Client: My target is HesB, an Fe-S cluster assembly protein from Amycolatopsis, possibly just one domain of it. What is the site like?

Consultant: It is mostly beta strands, with neighbouring loops and helices. All structures and binding outcomes here come from computation, not measurement.

Client: The target sequence is: MFTITESAAEAINQLTAAQDVQVRGGLRMTLSGLPEDGAALSVEITSHPAPGDDVVDAAGTQVFLARETRVRLADKILDARKDVNGHFTFLVANPQ

My 88-residue starting minibinder is: MKKLKLKGVAFAFIENPNGDRILVYAKFEDDDGDEWILKFEVDLKTGASIFDAGDIVENEDLKNQLIDFAEELREQALELAKELKEEQ

This is the structural model for those sequences.
Amino acid sequence: MFTITESAAEAINQLTAAQDVQVRGGLRMTLSGLPEDGAALSVEITSHPAPGDDVVDAAGTQVFLARETRVRLADKILDARKDVNGHFTFLVANPQ
Amino acid sequence: MKKLKLKGVAFAFIENPNGDRILVYAKFEDDDGDEWILKFEVDLKTGASIFDAGDIVENEDLKNQLIDFAEELREQALELAKELKEEQ
Repeated sequence: MFTITESAAEAINQLTAAQDVQVRGGLRMTLSGLPEDGAALSVEITSHPAPGDDVVDAAGTQVFLARETRVRLADKILDARKDVNGHFTFLVANPQ
Repeated sequence: MKKLKLKGVAFAFIENPNGDRILVYAKFEDDDGDEWILKFEVDLKTGASIFDAGDIVENEDLKNQLIDFAEELREQALELAKELKEEQ
């Protein structure tokens, strides 16, 4: 099961509020990068999920998983850390 | 404790209708001579980035070093983006 920490949920809430999309918006997670280098995780704030996205609801926030990311994120934990400049780093980690 | 030394970094600007980003690709070498790769995208609208900390999460010292580098490289990417916008 894909899990979202309280810190990540709060980060998403702050980001969606800053983008004025807090009602239906969320963090959309996709795979990005060159095929020969492997695909990297990418995040963006969107006003709604894309067709075919899985919607994960946690603590009043939403994460939209693009179809290609579902398998990669199975049983992972989404966490977040805010830096001194107010920017967020999201981390995907294994449970344990 | 292992210590990471930055060996090289590349930035790639990526245009996207939903917001531009910079891909950061950074190579490190540890004290044993092993190579480490940090690859992440910086969303230029929000400054947010993500990386997969997978197996590294069990080594707190190494994880913290990578996060510190990611924060520093993100600020460099944001500064580069600002410079590129000024050349329009």

How do they meet?

Consultant: Binder S49, F51 and A53 pair backbones with the target strand running from F88 to V92, while a binder helix faces target R81 and D83.

Client: Take these binder swaps together: A to Q at position 48, A to V at position 53 and E to F at position 71.

Consultant: A48 grazes target L15, F88 and F90, A53 rests on L91 and pairs with V92, and E71 forms a salt bridge with R81. Predicted binding is much weaker, with no reliable pose. Crowding or the lost charge pair could be responsible.

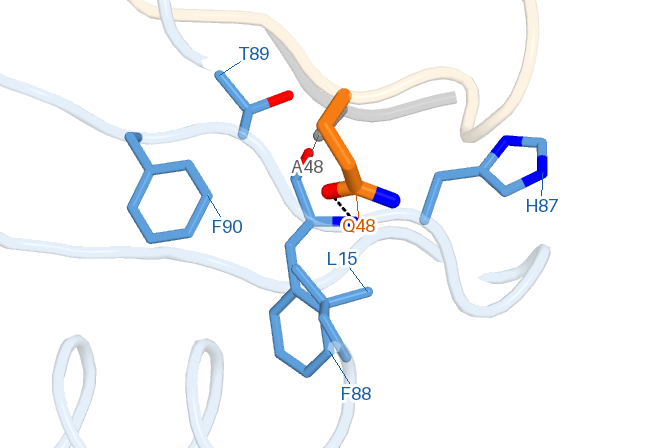
A to Q at position 48 near target L15, F88 and F90, with the old side chain gray, the new orange and target residues blue. Here and below, any dashes link polar atoms that lie close in one sampled model; the description keeps to bonds found in a majority of the models.

Client: What about E to K at position 15?

Consultant: This loop residue has no lasting target contact. The swap is predicted to be harmless. Lysine finds no partner either, probably why the charge reversal matters little.

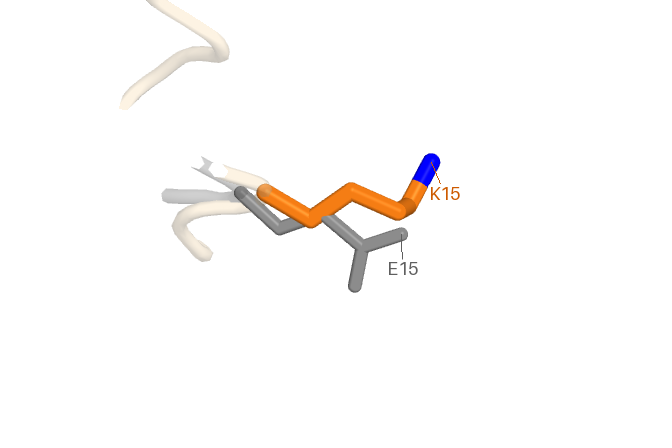
E to K at position 15, with no target residue nearby.

Client: And N to H at position 18, K to Q at position 45 and L to S at position 78?

Consultant: N18 brushes target E44, K45 leans on Q19, and L78 skims H87. Predicted affinity is about the same. No replacement holds a contact, though binder L23 and Y25 reach the target around G33 to D37. The baseline, our best design so far, remains the start.

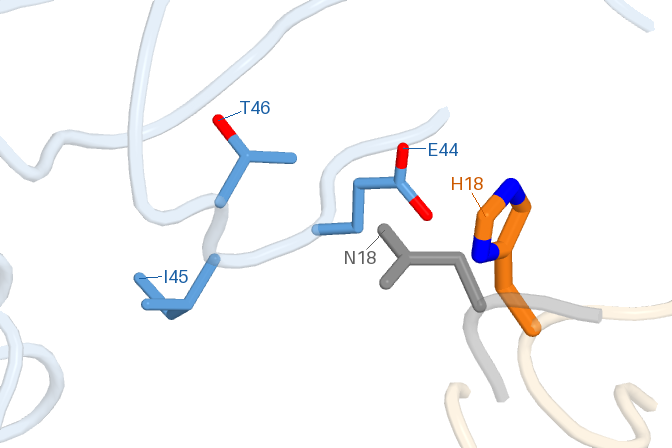
N to H at position 18 near target E44, I45 and T46.

Client: Consider I to V at position 50, D to T at position 52 and L to F at position 78.

Consultant: On the pairing strand, I50 nestles against target L41, S42, V43, F90 and V92, and D52 bridges to R72. L78 skims H87. Predicted affinity is far lower, and the placement uncertain. Reduced hydrophobic packing and the missing salt bridge are both plausible causes.

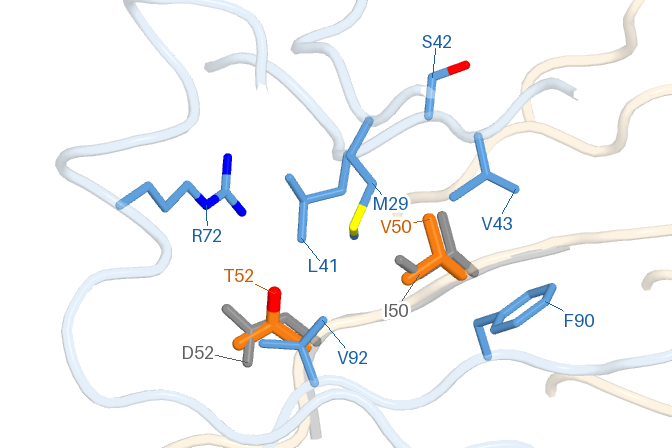
I to V at position 50 and D to T at position 52, near target L41, V43, R72 and F90.

Client: How about I to F at position 50 alone?

Consultant: I50 occupies that same largely hydrophobic patch. This is predicted to be harmful, and no dependable pose emerges. Shape seems to matter: a rigid ring may not fit where branched isoleucine does.

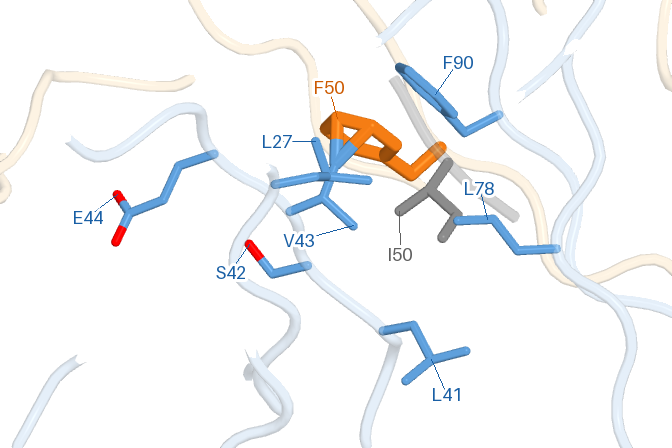
I to F at position 50 among target L41, V43 and F90.

Client: Suppose we combine D to N at position 43, T to V at position 46 and E to D at position 58.

Consultant: D43 brushes target V43, T46 lightly meets L15, Q19, I45 and H87, and E58 has no regular partner. Predicted binding is stronger, making this the baseline. Binder N43 hydrogen-bonds to the target's V43 backbone, V46 settles on Q19 and I45, and D58 grazes Q96. Binder G47 also pairs with target F88. An amide donor and a nonpolar side chain plausibly suit this edge, but their contributions are inseparable.

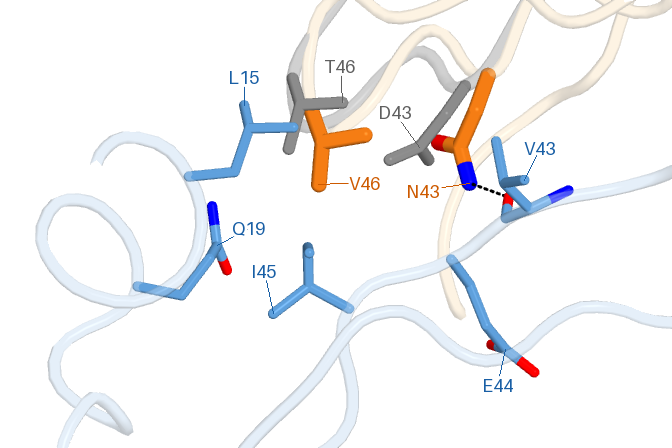
T to V at position 46 and D to N at position 43, near target Q19, V43 and I45.

Client: What of N to D at position 43, D to A at position 52 and R to I at position 74?

Consultant: N43 bonds to the target backbone and D52 to R72. From the helix, R74 forms a salt bridge with target D83 and engages H87, F88 and T89. The variant is predicted to be very harmful, leaving no credible pose. The start tolerates D43, so I suspect the lost salt bridges.

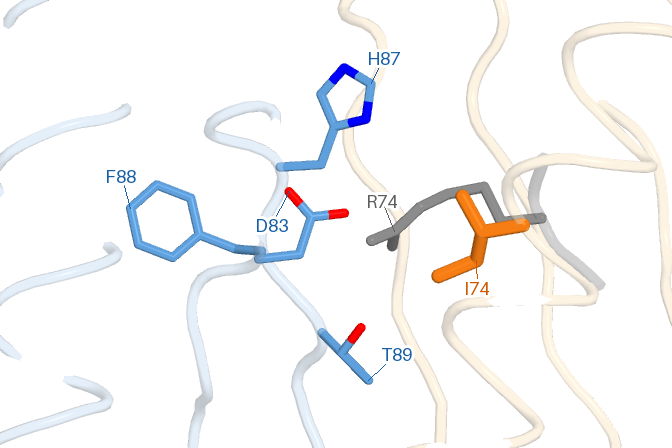
R to I at position 74, laid onto the earlier pose, beside target D83, H87, F88 and T89.

Client: And E to V at position 41?

Consultant: This strand glutamate hydrogen-bonds to target S42 and lies against it. Predicted affinity is much higher, and the variant becomes the baseline. Valine packs against target L41 and S42, and binder D52 now reaches L41 too. A small, strand-favouring hydrophobic residue probably fits better here than a partly buried charge.

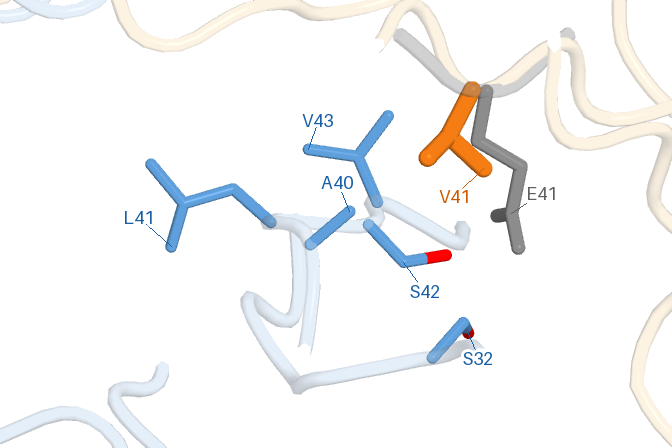
E to V at position 41 by target A40, L41 and S42.

Client: What does K to I at position 63 do?

Consultant: K63 makes a salt bridge with target D79 and rests on L91. Predicted binding is weaker. Isoleucine keeps the L91 contact but cannot pair charges, and binder G47 loses its backbone bond to target F88. Either loss might contribute.

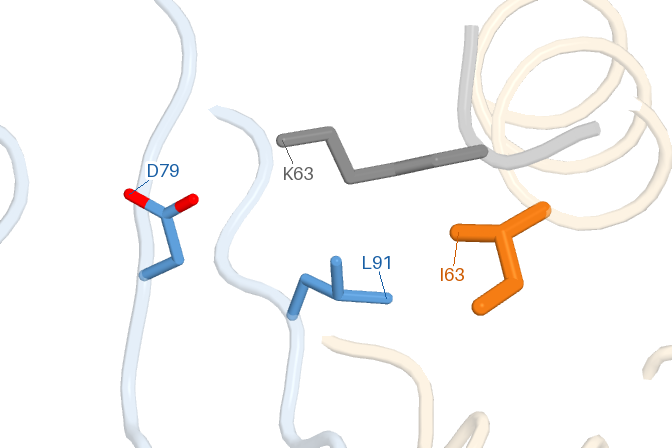
K to I at position 63 near target D79 and L91.

Client: How does F to Q at position 40 fare?

Consultant: F40 sits in a strand, without sustained target contact. The swap is predicted to be helpful and joins the baseline. Glutamine has no steady partner either, so the contacts do not explain the gain.

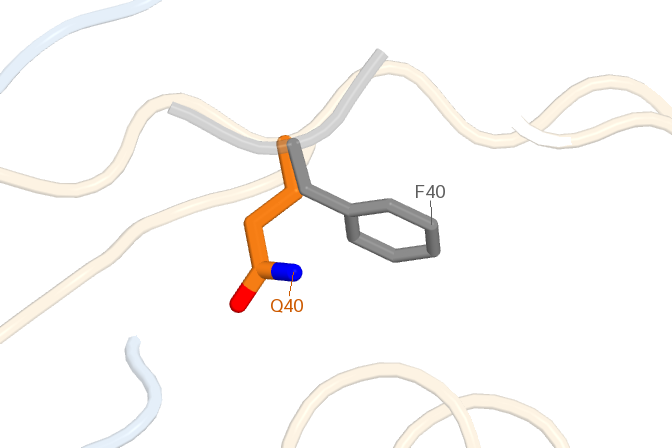
F to Q at position 40, with no target residue nearby.

Client: And K to I at position 63 on this baseline?

Consultant: K63 still meets target D79 and L91. This time predicted affinity is essentially unchanged, so the baseline stays. Isoleucine only grazes L91, while binder G54 gains a bond to target N94. The salt bridge's value apparently depends on context.

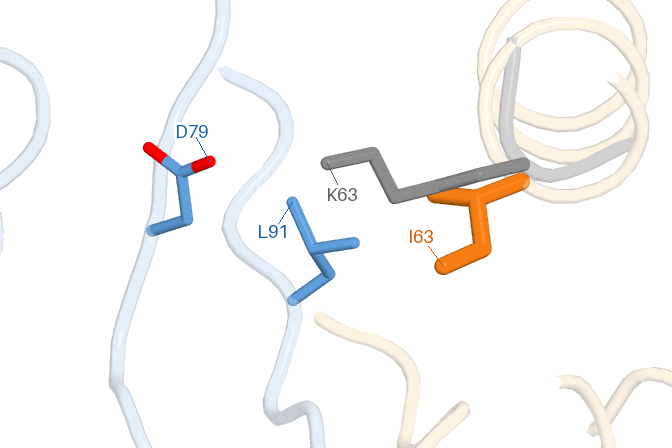
K to I at position 63 beside target D79 and L91.

Client: Take A to Y at position 48, G to P at position 54 and E to V at position 71.

Consultant: A48 lies against target F90, G54 pairs with V92, and E71 bridges to R81. Predicted binding is far weaker. Tyrosine reaches target L15, V43 to I45 and F88, but binder G47 stops pairing with F88. Proline bonds to target N94 instead of V92, and valine gives up R81. Those losses likely outweigh the added packing.

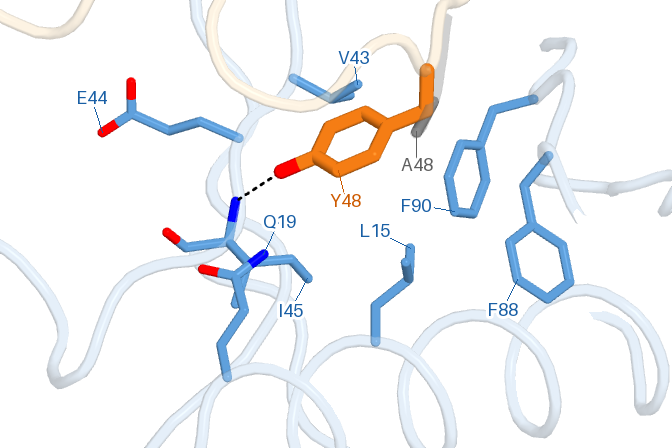
A to Y at position 48 among target L15, V43, I45 and F88.

Client: What about N to Q at position 43, I to Y at position 50 and L to K at position 78?

Consultant: N43 bonds to the target's V43 backbone, I50 fills the patch by L41 and F90, and L78 skims H87. Predicted affinity is much lower, with no trustworthy pose. Given the phenylalanine result, a ring at binder position 50 is the leading suspect, though not isolated.

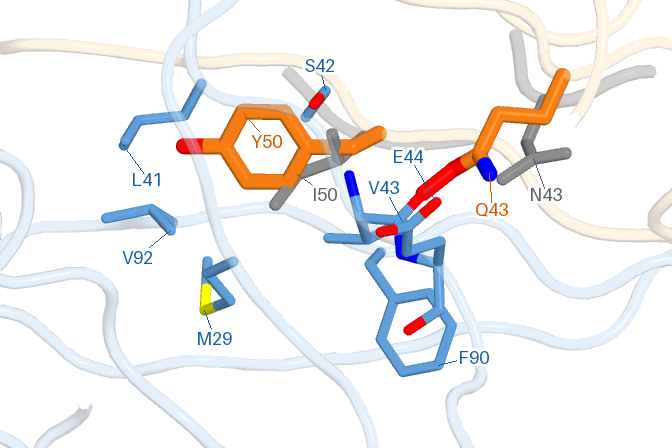
I to Y at position 50 and N to Q at position 43, near target L41, V43 and F90.

Client: And L to N at position 23?

Consultant: This strand leucine only brushes target A40. The swap is predicted to be harmful. Asparagine holds no contact, and binder R21, V41 and V46 lose their contacts with target E44, A40 and I45, respectively. Leucine may help hold the binder's sheet in position.

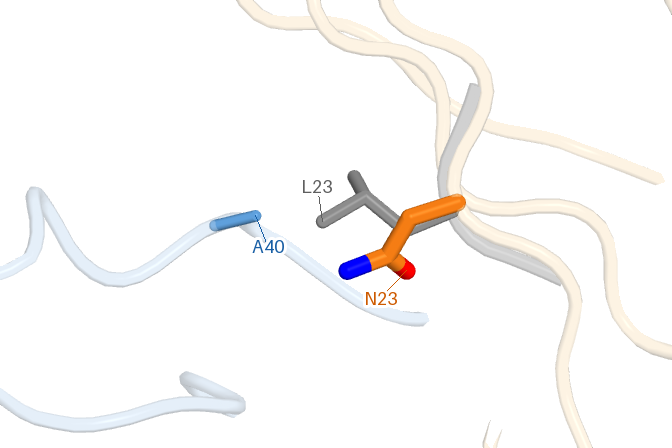
L to N at position 23 near target A40.

Client: Consider D to E at position 55, V to T at position 57 and I to V at position 67.

Consultant: Loop residues D55 and V57 lack steady partners in this baseline, while helical I67 sits against target R81, T89 and L91. Predicted binding is stronger, and all three swaps carry forward. E55 forms a salt bridge with target R72, T57 stays free, and V67 keeps the same neighbours. Binder K63 lets go of target D79. Glutamate's longer reach may help, but no variant tests it alone.

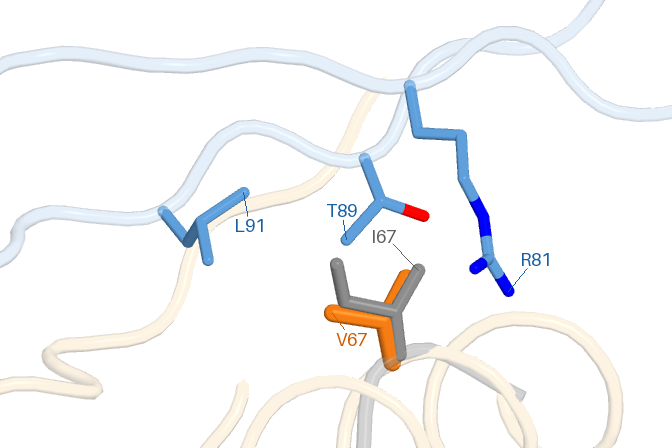
I to V at position 67 against target R81, T89 and L91.

Client: How about E to K at position 83?

Consultant: Binder E83 is a helix residue with no persistent target contact. The swap is predicted to be harmless, presumably because lysine also stays clear. The baseline stands.

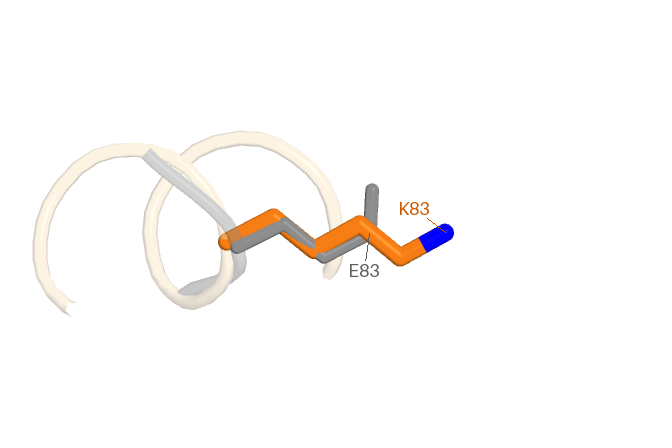
E to K at position 83, with no target residue nearby.

Client: What of R to N at position 21, V to A at position 46 and F to R at position 51?

Consultant: R21 bonds to target S42 and E44, V46 rests on Q19 and I45, and F51 covers T89 and L91 while pairing with F90 and V92. Predicted affinity is far lower, and the pose unresolved. Losing a salt bridge, trimming packing and putting charge against L91 could each hurt.

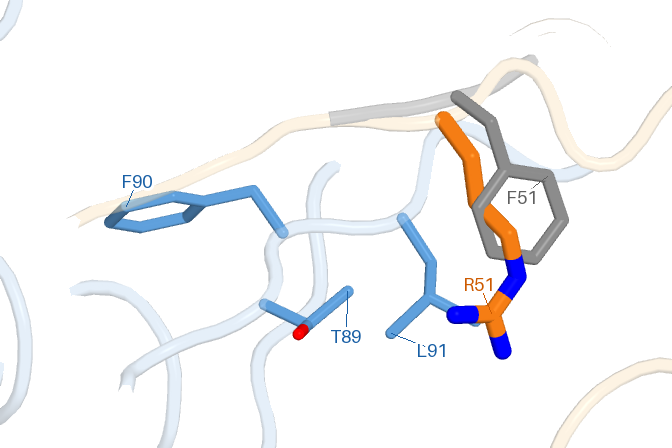
F to R at position 51 by target T89, F90 and L91.

Client: And R to I at position 21, G to Y at position 47 and S to Y at position 49?

Consultant: R21 holds target S42 and E44, G47 lightly meets H87 and F88, and S49 pairs with F88 and F90. The combination is predicted to be very harmful, with no convincing pose. Bulky rings may obstruct strand pairing, and isoleucine cannot bridge to E44.

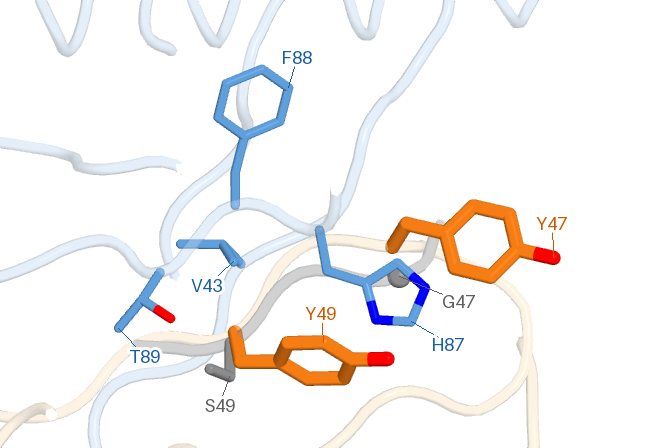
S to Y at position 49 and G to Y at position 47, near target H87, F88 and T89.

Client: Which design is best overall?

Consultant: The current baseline, with binder Q40, V41, N43, V46, E55, T57, D58 and V67. Its interface is confidently modelled, and its predicted binding is much stronger than the start's: MKKLKLKGVAFAFIENPNGDRILVYAKFEDDDGDEWILKQVVNLKVGASIFDAGEITDNEDLKNQLVDFAEELREQALELAKELKEEQ

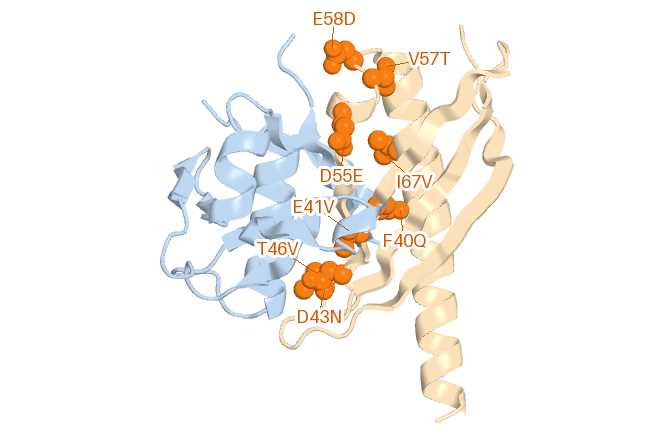
The final complex, target pale blue and binder pale orange, with changed side chains as orange spheres.

Client: So what does this target want?

Consultant: The predictions favor a binder strand pairing with target F88 to V92, with small residues at binder positions 47 to 49, isoleucine at 50 and phenylalanine at 51. Alongside it, they favor valine at 41, an amide at 43, nonpolar packing at 46 and 67, and leucine at 23.

They also favor complementary charges around that core: binder R21 for target E44, D52 and E55 for R72, D68 and E71 for R81, and R74 for D83. Much of this rests on grouped swaps or modelled contacts alone. They argue against a ring at binder position 50 or a return to glutamate at 41, and more tentatively against bulk at 47 to 49, proline at 54 and stripping away those charge pairs.